The target is an Apple domain-containing protein from Rotaria sp. Silwood2, possibly just one domain of it.

Target sequence: MIMSSMIDVEFRCPNASCYPLAKISVSRLLYCQTACLAQERCRTINFHQSNNLCELFAEVPDNNDTILANTGTVLMTIIDGTRVPFD

Starting nanobody, numbered sequentially along the chain: QVQLVESGGGLVQAGGSLRLSCAASGRTFSLDFMGWFRQAPGKEREFVAVVALKYGSTDYAHSVKGRFTISRDNAKNTVYLQMNSLKPEDTAVYYCAVISLSSSGDLKEYWGQGTQVTVSS

Co-folded model of the target and the binder:
């Protein structure tokens, strides 16, 4: 396991300086997860199953204000020490 | 670009097994996925299984989970699809694919010519 997951929640940016590194359209969580692992700054993803939206973030959830309920969305975060460099 | 050669298709009775192979030649990038899609007559091509080449993570269509297993040969650019407990509804042309994920998140798909799998009742 390279990333941990939480289901039916999404990451919410804690402030205005936080914004997605990227928003990409992918049909599988695996593609969203891999995009994050390949992006040096990425620490967190939201994958919205209903519309195939993958959002990448440099920030990690650090309190309840950064995690919101959202049915059908998967939140994943990088497990410390598991980053593999982008080739 | 990448060239894909599938093999292992054929006719099999329901409940039987087949093992598909796909050899990739040319370049693959570390972000690539290799996998399988299938298309039955009169239906759209559908996802079957995929493996991330760098990380080894896999994903499966719900309809094949538990029956099909994707694997790769670490020494070669070859992936396999072990298909067990085959059903007539698995009858389709099976296509090998390389799926490249760019640094900007764009996906590009490269397809093989396909191999026929027919499951008789």
């Amino acid at each position: 396991m390279i990333m941990s997951s939480m289901i039916d929640v999404e990451f919410r940016c804690p402030n205005a300086s936080c914004y997605p590194l990227a928003k990409i359209s992918v049909s599988r969580l695996l593609y969203c997860q891999t995009a994050c692992l390949a992006q040096e700054r990425c620490r967190t993803i939201n994958f919205h199953q209903s519309n195939n939206l993958c959002e990448l973030f440099a920030e990690v959830p650090d309190n309840n204000d950064t995690i919101l309920a959202n049915t059908g969305t998967v939140l994943m975060t990088i497990i410390d020490g598991t980053r593999v460099p982008f080739d | 670009q990448v060239q894909l050669v599938e093999s292992g298709g054929g006719l099999v009775q329901a409940g039987g097994s087949l093992r598909l192979s796909c050899a990739a030649s040319g370049r693959t990038f570390s972000l690539d996925f290799m996998g399988w899609f299938r298309q039955a007559p009169g239906k759209e091509r559908e996802f079957v299984a995929v493996v991330a080449l760098k990380y080894g993570s896999t994903d499966y269509a719900h309809s094949v989970k538990g029956r099909f297993t994707i694997s790769r040969d670490n020494a070669k650019n070859t992936v396999y699809l072990q298909m067990n407990s085959l059903k007539p509804e698995d009858t389709a042309v099976y296509y090998c694919a390389v799926i490249s994920l760019s640094s900007s998140g764009d996906l590009k798909e490269y397809w093989g010519q396909g191999t026929q799998v027919t499951v008789s009742s």

Every structure, gain, loss and tie described here is computed, not measured.

## Mutant 1: I99W and G105S

In the binder's CDR3, I99 grazes target Y31 and G105 grazes target I24. What does I99->W/G105->S do?

The result is a predicted loss, so the starting design remains the current lead. No reliable pose emerges. Tryptophan may be too bulky beside Y31, though the serine could also contribute.

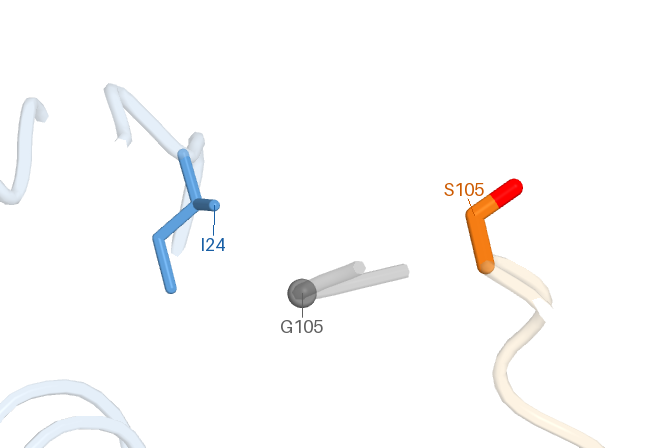
G105->S beside target I24, overlaid on the starting pose, with the old side chain gray, the new one orange and the target blue. In every panel, a dashed line is a polar contact in that particular model; only those that persist from model to model count as bonds in the text.

## Mutant 2: S30A and S57L

S30 in CDR1 brushes target D87, and S57 in CDR2 brushes target L30. How does S30->A/S57->L fare?

It comes out ahead in the prediction and becomes the current lead. A30 makes no lasting contact, while L57 rests against target L30 and Q33. The added nonpolar surface on the target's helix probably helps, although the two mutations are not separated.

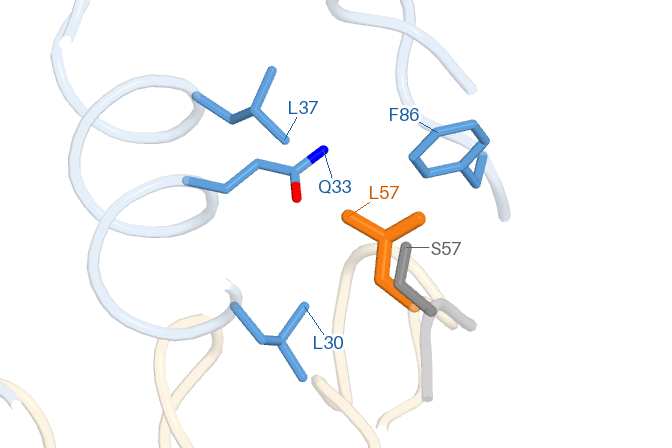
S57->L with target L30, Q33, L37 and F86.

## Mutant 3: F33R and Y55I

F33 in CDR1 lies against target L30, Y31 and T34. Y55 in CDR2 contacts target T34 and L37 and hydrogen-bonds to the backbone of L37 and A38. What follows from F33->R/Y55->I?

This mutant is expected to be a much weaker binder, and its placement is uncertain. Arginine brings charge to a largely nonpolar patch, and isoleucine lacks tyrosine's ring and hydroxyl. Either could be responsible.

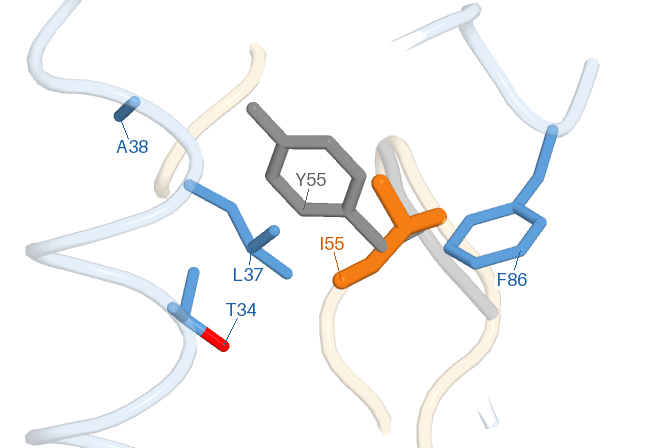
Y55->I on the lead's pose, with target T34, L37, A38 and F86.

## Mutant 4: L101M and G105K

In CDR3, L101 contacts target A35, while G105 skims target I24 and S25. Does L101->M/G105->K matter?

The prediction is essentially unchanged, and the current lead stays. M101 reaches both Y31 and A35 on the target, and K105 only grazes I24. Methionine seems to preserve leucine's nonpolar role, with the lysine staying peripheral.

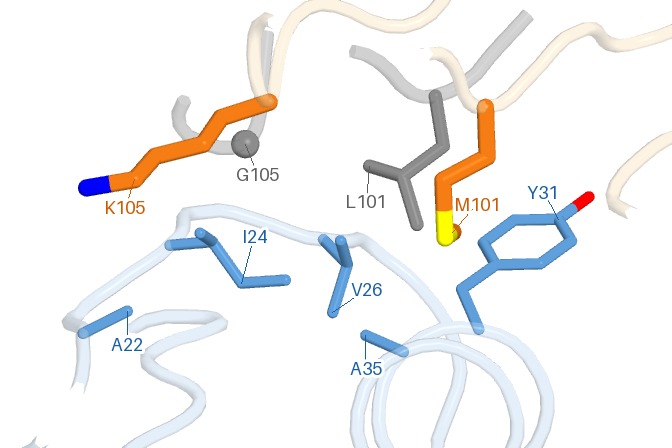
L101->M/G105->K with target I24, V26, Y31 and A35.

## Mutant 5: I99V

I99 in CDR3 sits against target Y31. What happens when I99->V trims it by one carbon?

The two designs are level in the prediction, so valine is not adopted. V99 still contacts Y31, and binder Y60 gains a backbone hydrogen bond to target R28. A slightly smaller branched side chain apparently serves equally well.

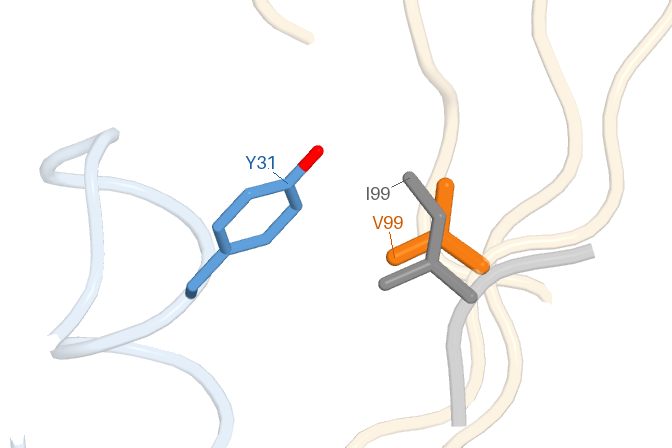
I99->V beside target Y31.

## Mutant 6: F29S and A30S

Neither F29 nor A30 in CDR1 keeps a contact with the target. What comes of F29->S/A30->S, which restores the original serine at 30?

There is a predicted gain, and this mutant becomes the current lead. Neither serine binds the target steadily, but binder K54 gains a hydrogen bond to the backbone of target P85. Contacts at the mutated sites do not explain the result; the loops may settle differently.

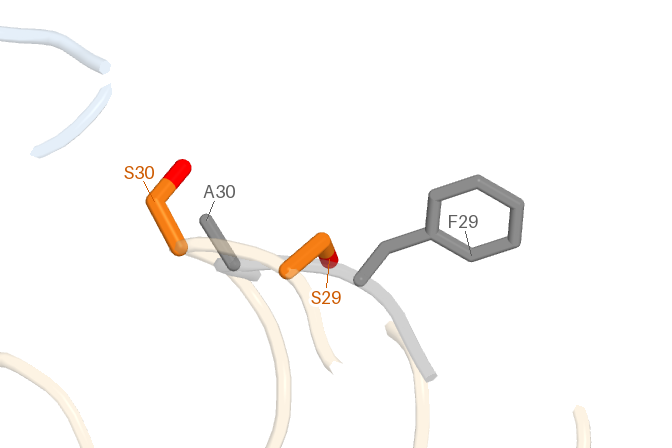
F29->S/A30->S, with no target residue near enough to draw.

## Mutant 7: L57F and L101S

L57 in CDR2 leans on target L30 and Q33, and L101 in CDR3 on target Y31 and A35. How does L57->F/L101->S compare?

It falls far behind in the prediction, without a dependable pose. Serine gives up nonpolar bulk beside Y31, and phenylalanine may crowd the helix. Their shares of the loss are unknown.

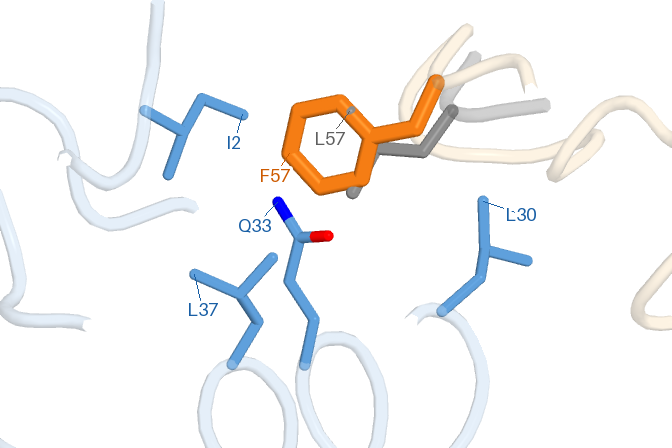
L57->F with target I2, L30, Q33 and L37.

## Mutant 8: V50L

V50 in CDR2 only just reaches target L30. What is the effect of V50->L?

The mutant is expected to be a stronger binder and takes over as the current lead. L50 nestles against both L30 and Y31 on the target. Leucine's longer reach probably fills a nonpolar gap that valine leaves open, and this time the gain belongs to one mutation.

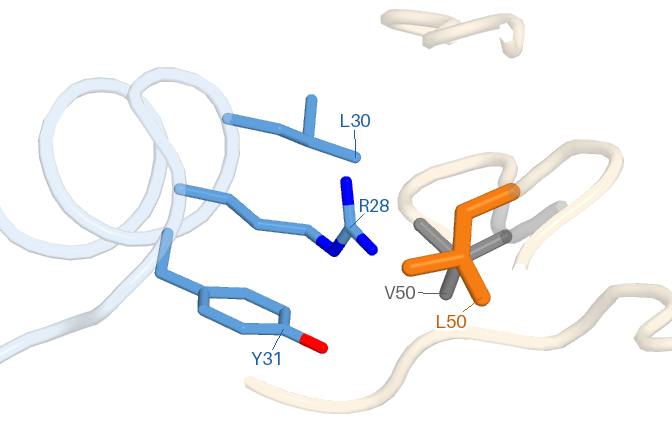
V50->L with target R28, L30 and Y31.

## Mutant 9: L31V

Binder L31, in CDR1, rests on target T34 and A38. What does shortening it with L31->V do?

Predicted binding holds steady, and the current lead is kept. V31 has no persistent target contact. Binder L57 trades target Q33 for I2, and binder K54 loses a salt bridge to target D87. Neither that bridge nor leucine's contacts at 31 appear essential.

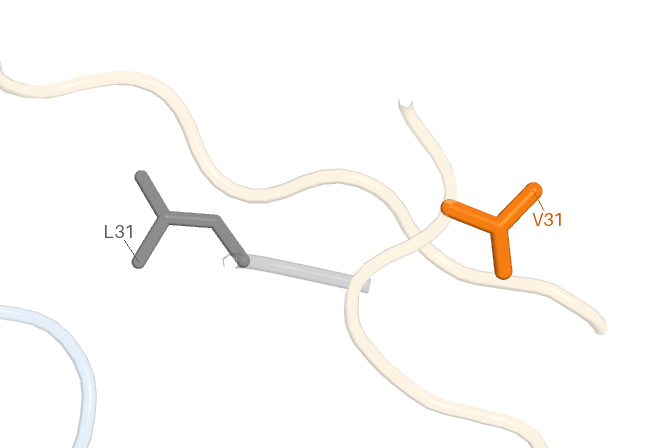
L31->V, with the old binder overlaid on the new pose and no target residue near enough to draw.

## Mutant 10: Y55K and G105S

Y55 in CDR2 contacts target I2, T34, L37 and V84 and hydrogen-bonds to the backbone of L37 and A38. G105 in CDR3 skims target I24, S25 and V26. Where does Y55->K/G105->S land?

A large predicted loss follows, with no trustworthy pose. Lysine is the likelier cause, since it replaces a well-surrounded ring with a flexible, charged chain. However, G105->S is never tested alone.

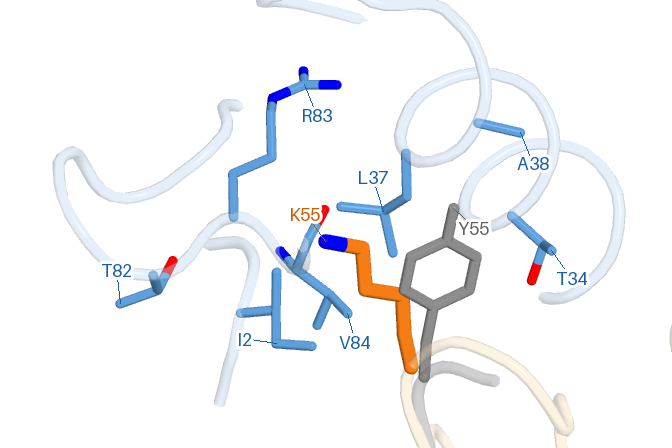
Y55->K on the lead's pose, with target I2, T34, L37, A38 and V84.

## Mutant 11: L31T

Binder L31 in CDR1 still lies on target T34 and A38. What about the smaller, more polar L31->T?

The prediction shows neither gain nor loss, leaving the current lead in place. T31 contacts target F86 instead. Together with the valine result, this suggests a forgiving position.

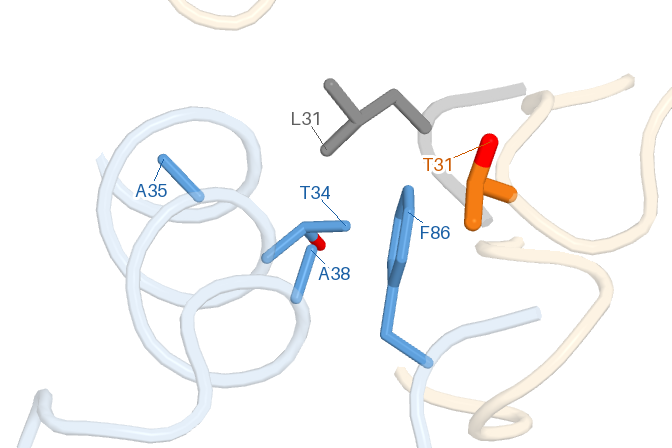
L31->T with target T34, A35, A38 and F86.

## Mutant 12: D59S and I99S

D59 in CDR2 forms a salt bridge with target R28 and touches target L30, while I99 in CDR3 meets target Y31. What do two serines, D59->S/I99->S, bring?

Much weaker binding is expected, and the model finds no convincing pose. A charge pair and a nonpolar contact are removed together, so either loss or both may matter.

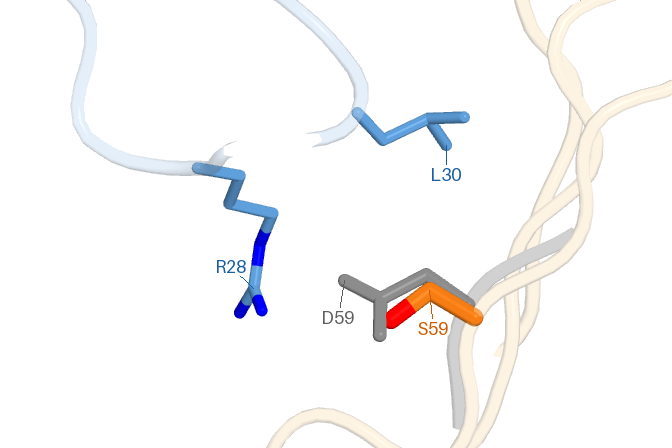
D59->S on the lead's pose, with target R28 and L30.

## Mutant 13: S30D and A52P

S30 in CDR1 lightly touches target T34 and A38, and A52 in CDR2 lightly touches target L30 and T34. How does S30->D/A52->P turn out?

It comes out far behind in the prediction and cannot be placed reliably. Such slight contacts hardly explain this. Proline may distort CDR2, or aspartate's charge may be unwelcome near the helix.

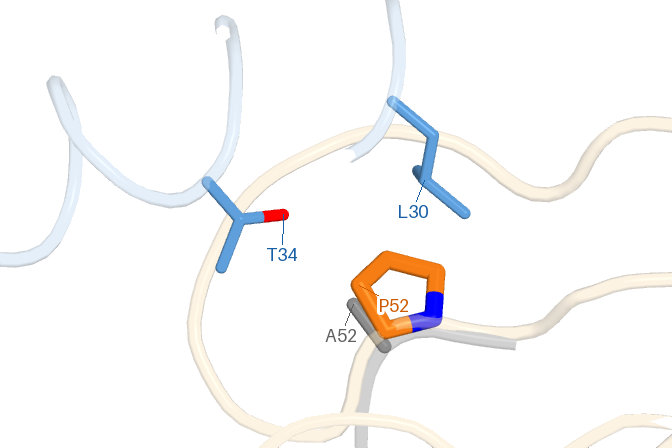
A52->P on the lead's pose, with target L30 and T34.

## Mutant 14: L50Y and Y55F

In CDR2, L50 contacts target L30 and Y31. Y55 contacts target I2, T34, L37 and V84 and hydrogen-bonds to the helix backbone. What results from L50->Y/Y55->F?

The predicted loss is large, and the pose is unresolved. Tyrosine may overfill the space at 50, while phenylalanine at 55 lacks the hydrogen-bonding hydroxyl. This pair cannot establish the hydroxyl's value on its own.

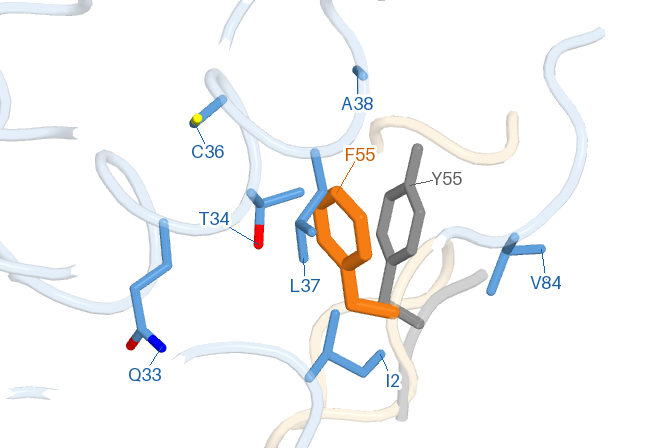
Y55->F on the lead's pose, with target I2, T34, L37, A38 and V84.

## Mutant 15: F33W

F33 in CDR1 covers target L30, Y31 and T34. What does the larger ring of F33->W do?

The mutant is expected to be a far weaker binder. W33 keeps all three contacts and even hydrogen-bonds to T34, while binder A52 gains target T34 and binder L107 gains target V26. However, binder Y55 leaves target V84, binder L101 leaves target Y31, and the K54 bridge to target D87 breaks. The extra bulk may shift the surrounding fit, outweighing the new hydrogen bond.

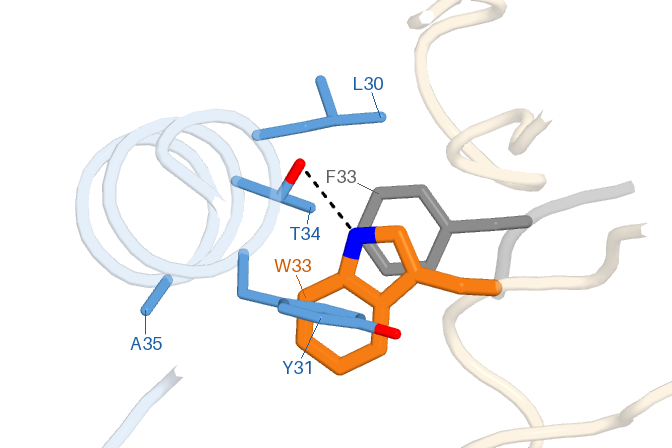
F33->W with target L30, Y31, T34 and A35.

## Mutant 16: L101I and S103A

In CDR3, L101 rests against target Y31 and S103 grazes target I24. How does the conservative pair L101->I/S103->A perform?

It comes out behind in the prediction. Both new residues keep the same partners, although binder Y55 loses target V84. The local contacts offer little explanation; altered branching or the missing hydroxyl might reshape CDR3.

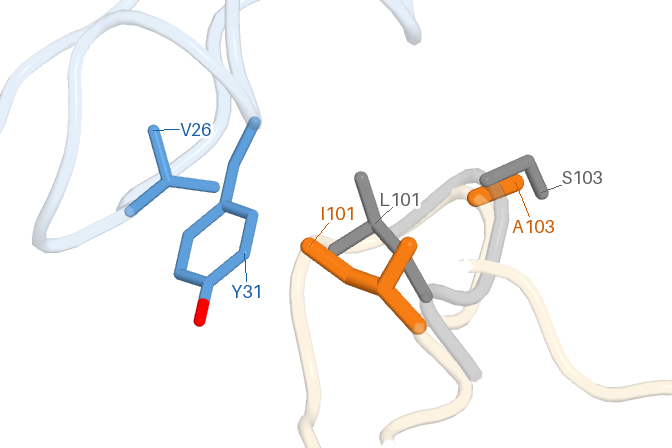
L101->I/S103->A with target V26 and Y31.

## Mutant 17: S30V

S30 in CDR1 brushes target T34 and A38. Does the nonpolar S30->V change anything?

This is a predicted tie, so serine stays. V30 holds no steady contact, binder L57 picks up target I2, and binder K54 again loses its bridge to target D87. Position 30 seems to contribute little direct binding.

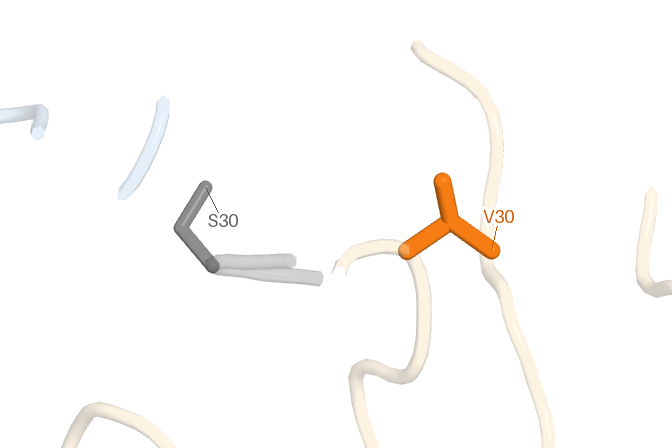
S30->V, with the old binder overlaid on the new pose and no target residue near enough to draw.

## Mutant 18: I99Y

I99 in CDR3 lies against target Y31. What happens when I99->Y puts a ring there?

The outcome is a large predicted loss. Y99 only grazes Y31, and the bridge from binder K54 to target D87 disappears. Ties also lose that bridge, so poor fit at 99 is the likelier cause. This agrees with valine being tolerated and the tryptophan-containing mutant falling behind.

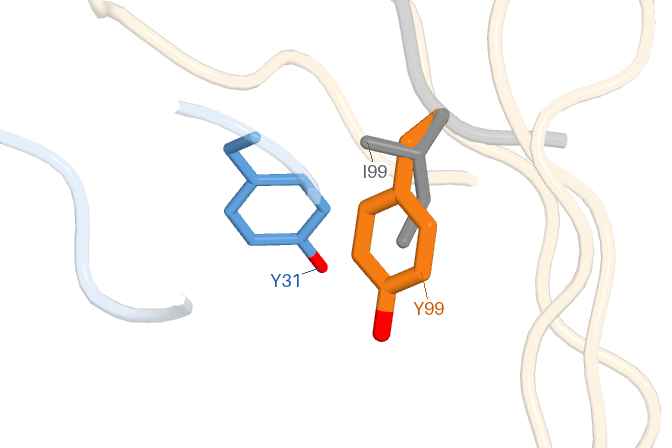
I99->Y beside target Y31.

## Mutant 19: L50V and Y55K

In CDR2, L50 sits on target L30 and Y31, while Y55 spans target I2, T34, L37 and V84 and hydrogen-bonds to the helix backbone. What does L50->V/Y55->K give?

It trails far behind in the prediction, with no credible pose. Valine undoes an earlier gain, but previous leads dock with it, which points to the lysine as the larger problem.

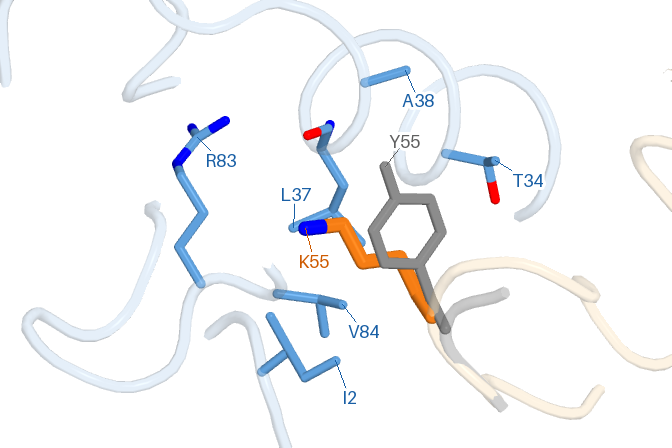
Y55->K on the lead's pose, with target I2, T34, L37, A38 and V84.

## What this target wants

The best design is mutant 8, carrying F29->S/V50->L/S57->L relative to the start. It comes out far ahead of the starting design in the prediction, with moderate confidence in the modelled interface.

Final sequence: QVQLVESGGGLVQAGGSLRLSCAASGRTSSLDFMGWFRQAPGKEREFVALVALKYGLTDYAHSVKGRFTISRDNAKNTVYLQMNSLKPEDTAVYYCAVISLSSSGDLKEYWGQGTQVTVSS

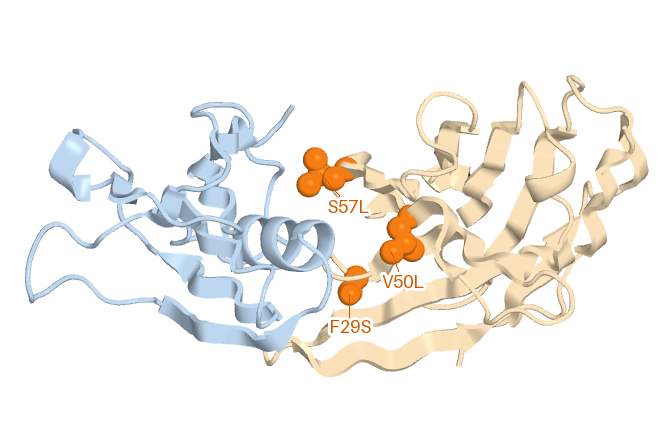
The final complex, with the target pale blue, the binder pale orange and side chains that differ from the start as orange spheres.

The predictions favor closely fitted nonpolar side chains along the target helix from L30 to A38. Binder F33 and L50 cover target L30 and Y31, with L57 alongside on target L30, Q33 and L37. Binder I99, L101 and L107 gather around target Y31, and position 99 suits isoleucine or valine.

They also favor keeping tyrosine at 55, where it combines nonpolar contacts with hydrogen bonds to the target backbone, and aspartate at 59, opposite target R28. Every mutant that changes either falls far behind, though always with a second mutation. The salt bridge from binder K54 to target D87 appears dispensable, and binder positions 30 and 31 accept several small, uncharged residues. Serine at 29 accompanies a predicted gain without steadily touching the target.

The clearest things to avoid are tryptophan at 33 and tyrosine at 99, each a large predicted loss alone. Paired mutations also argue, less firmly, against charge at 33 or 55, serine at 99 or 101, rings at 50 or 57, and proline at 52.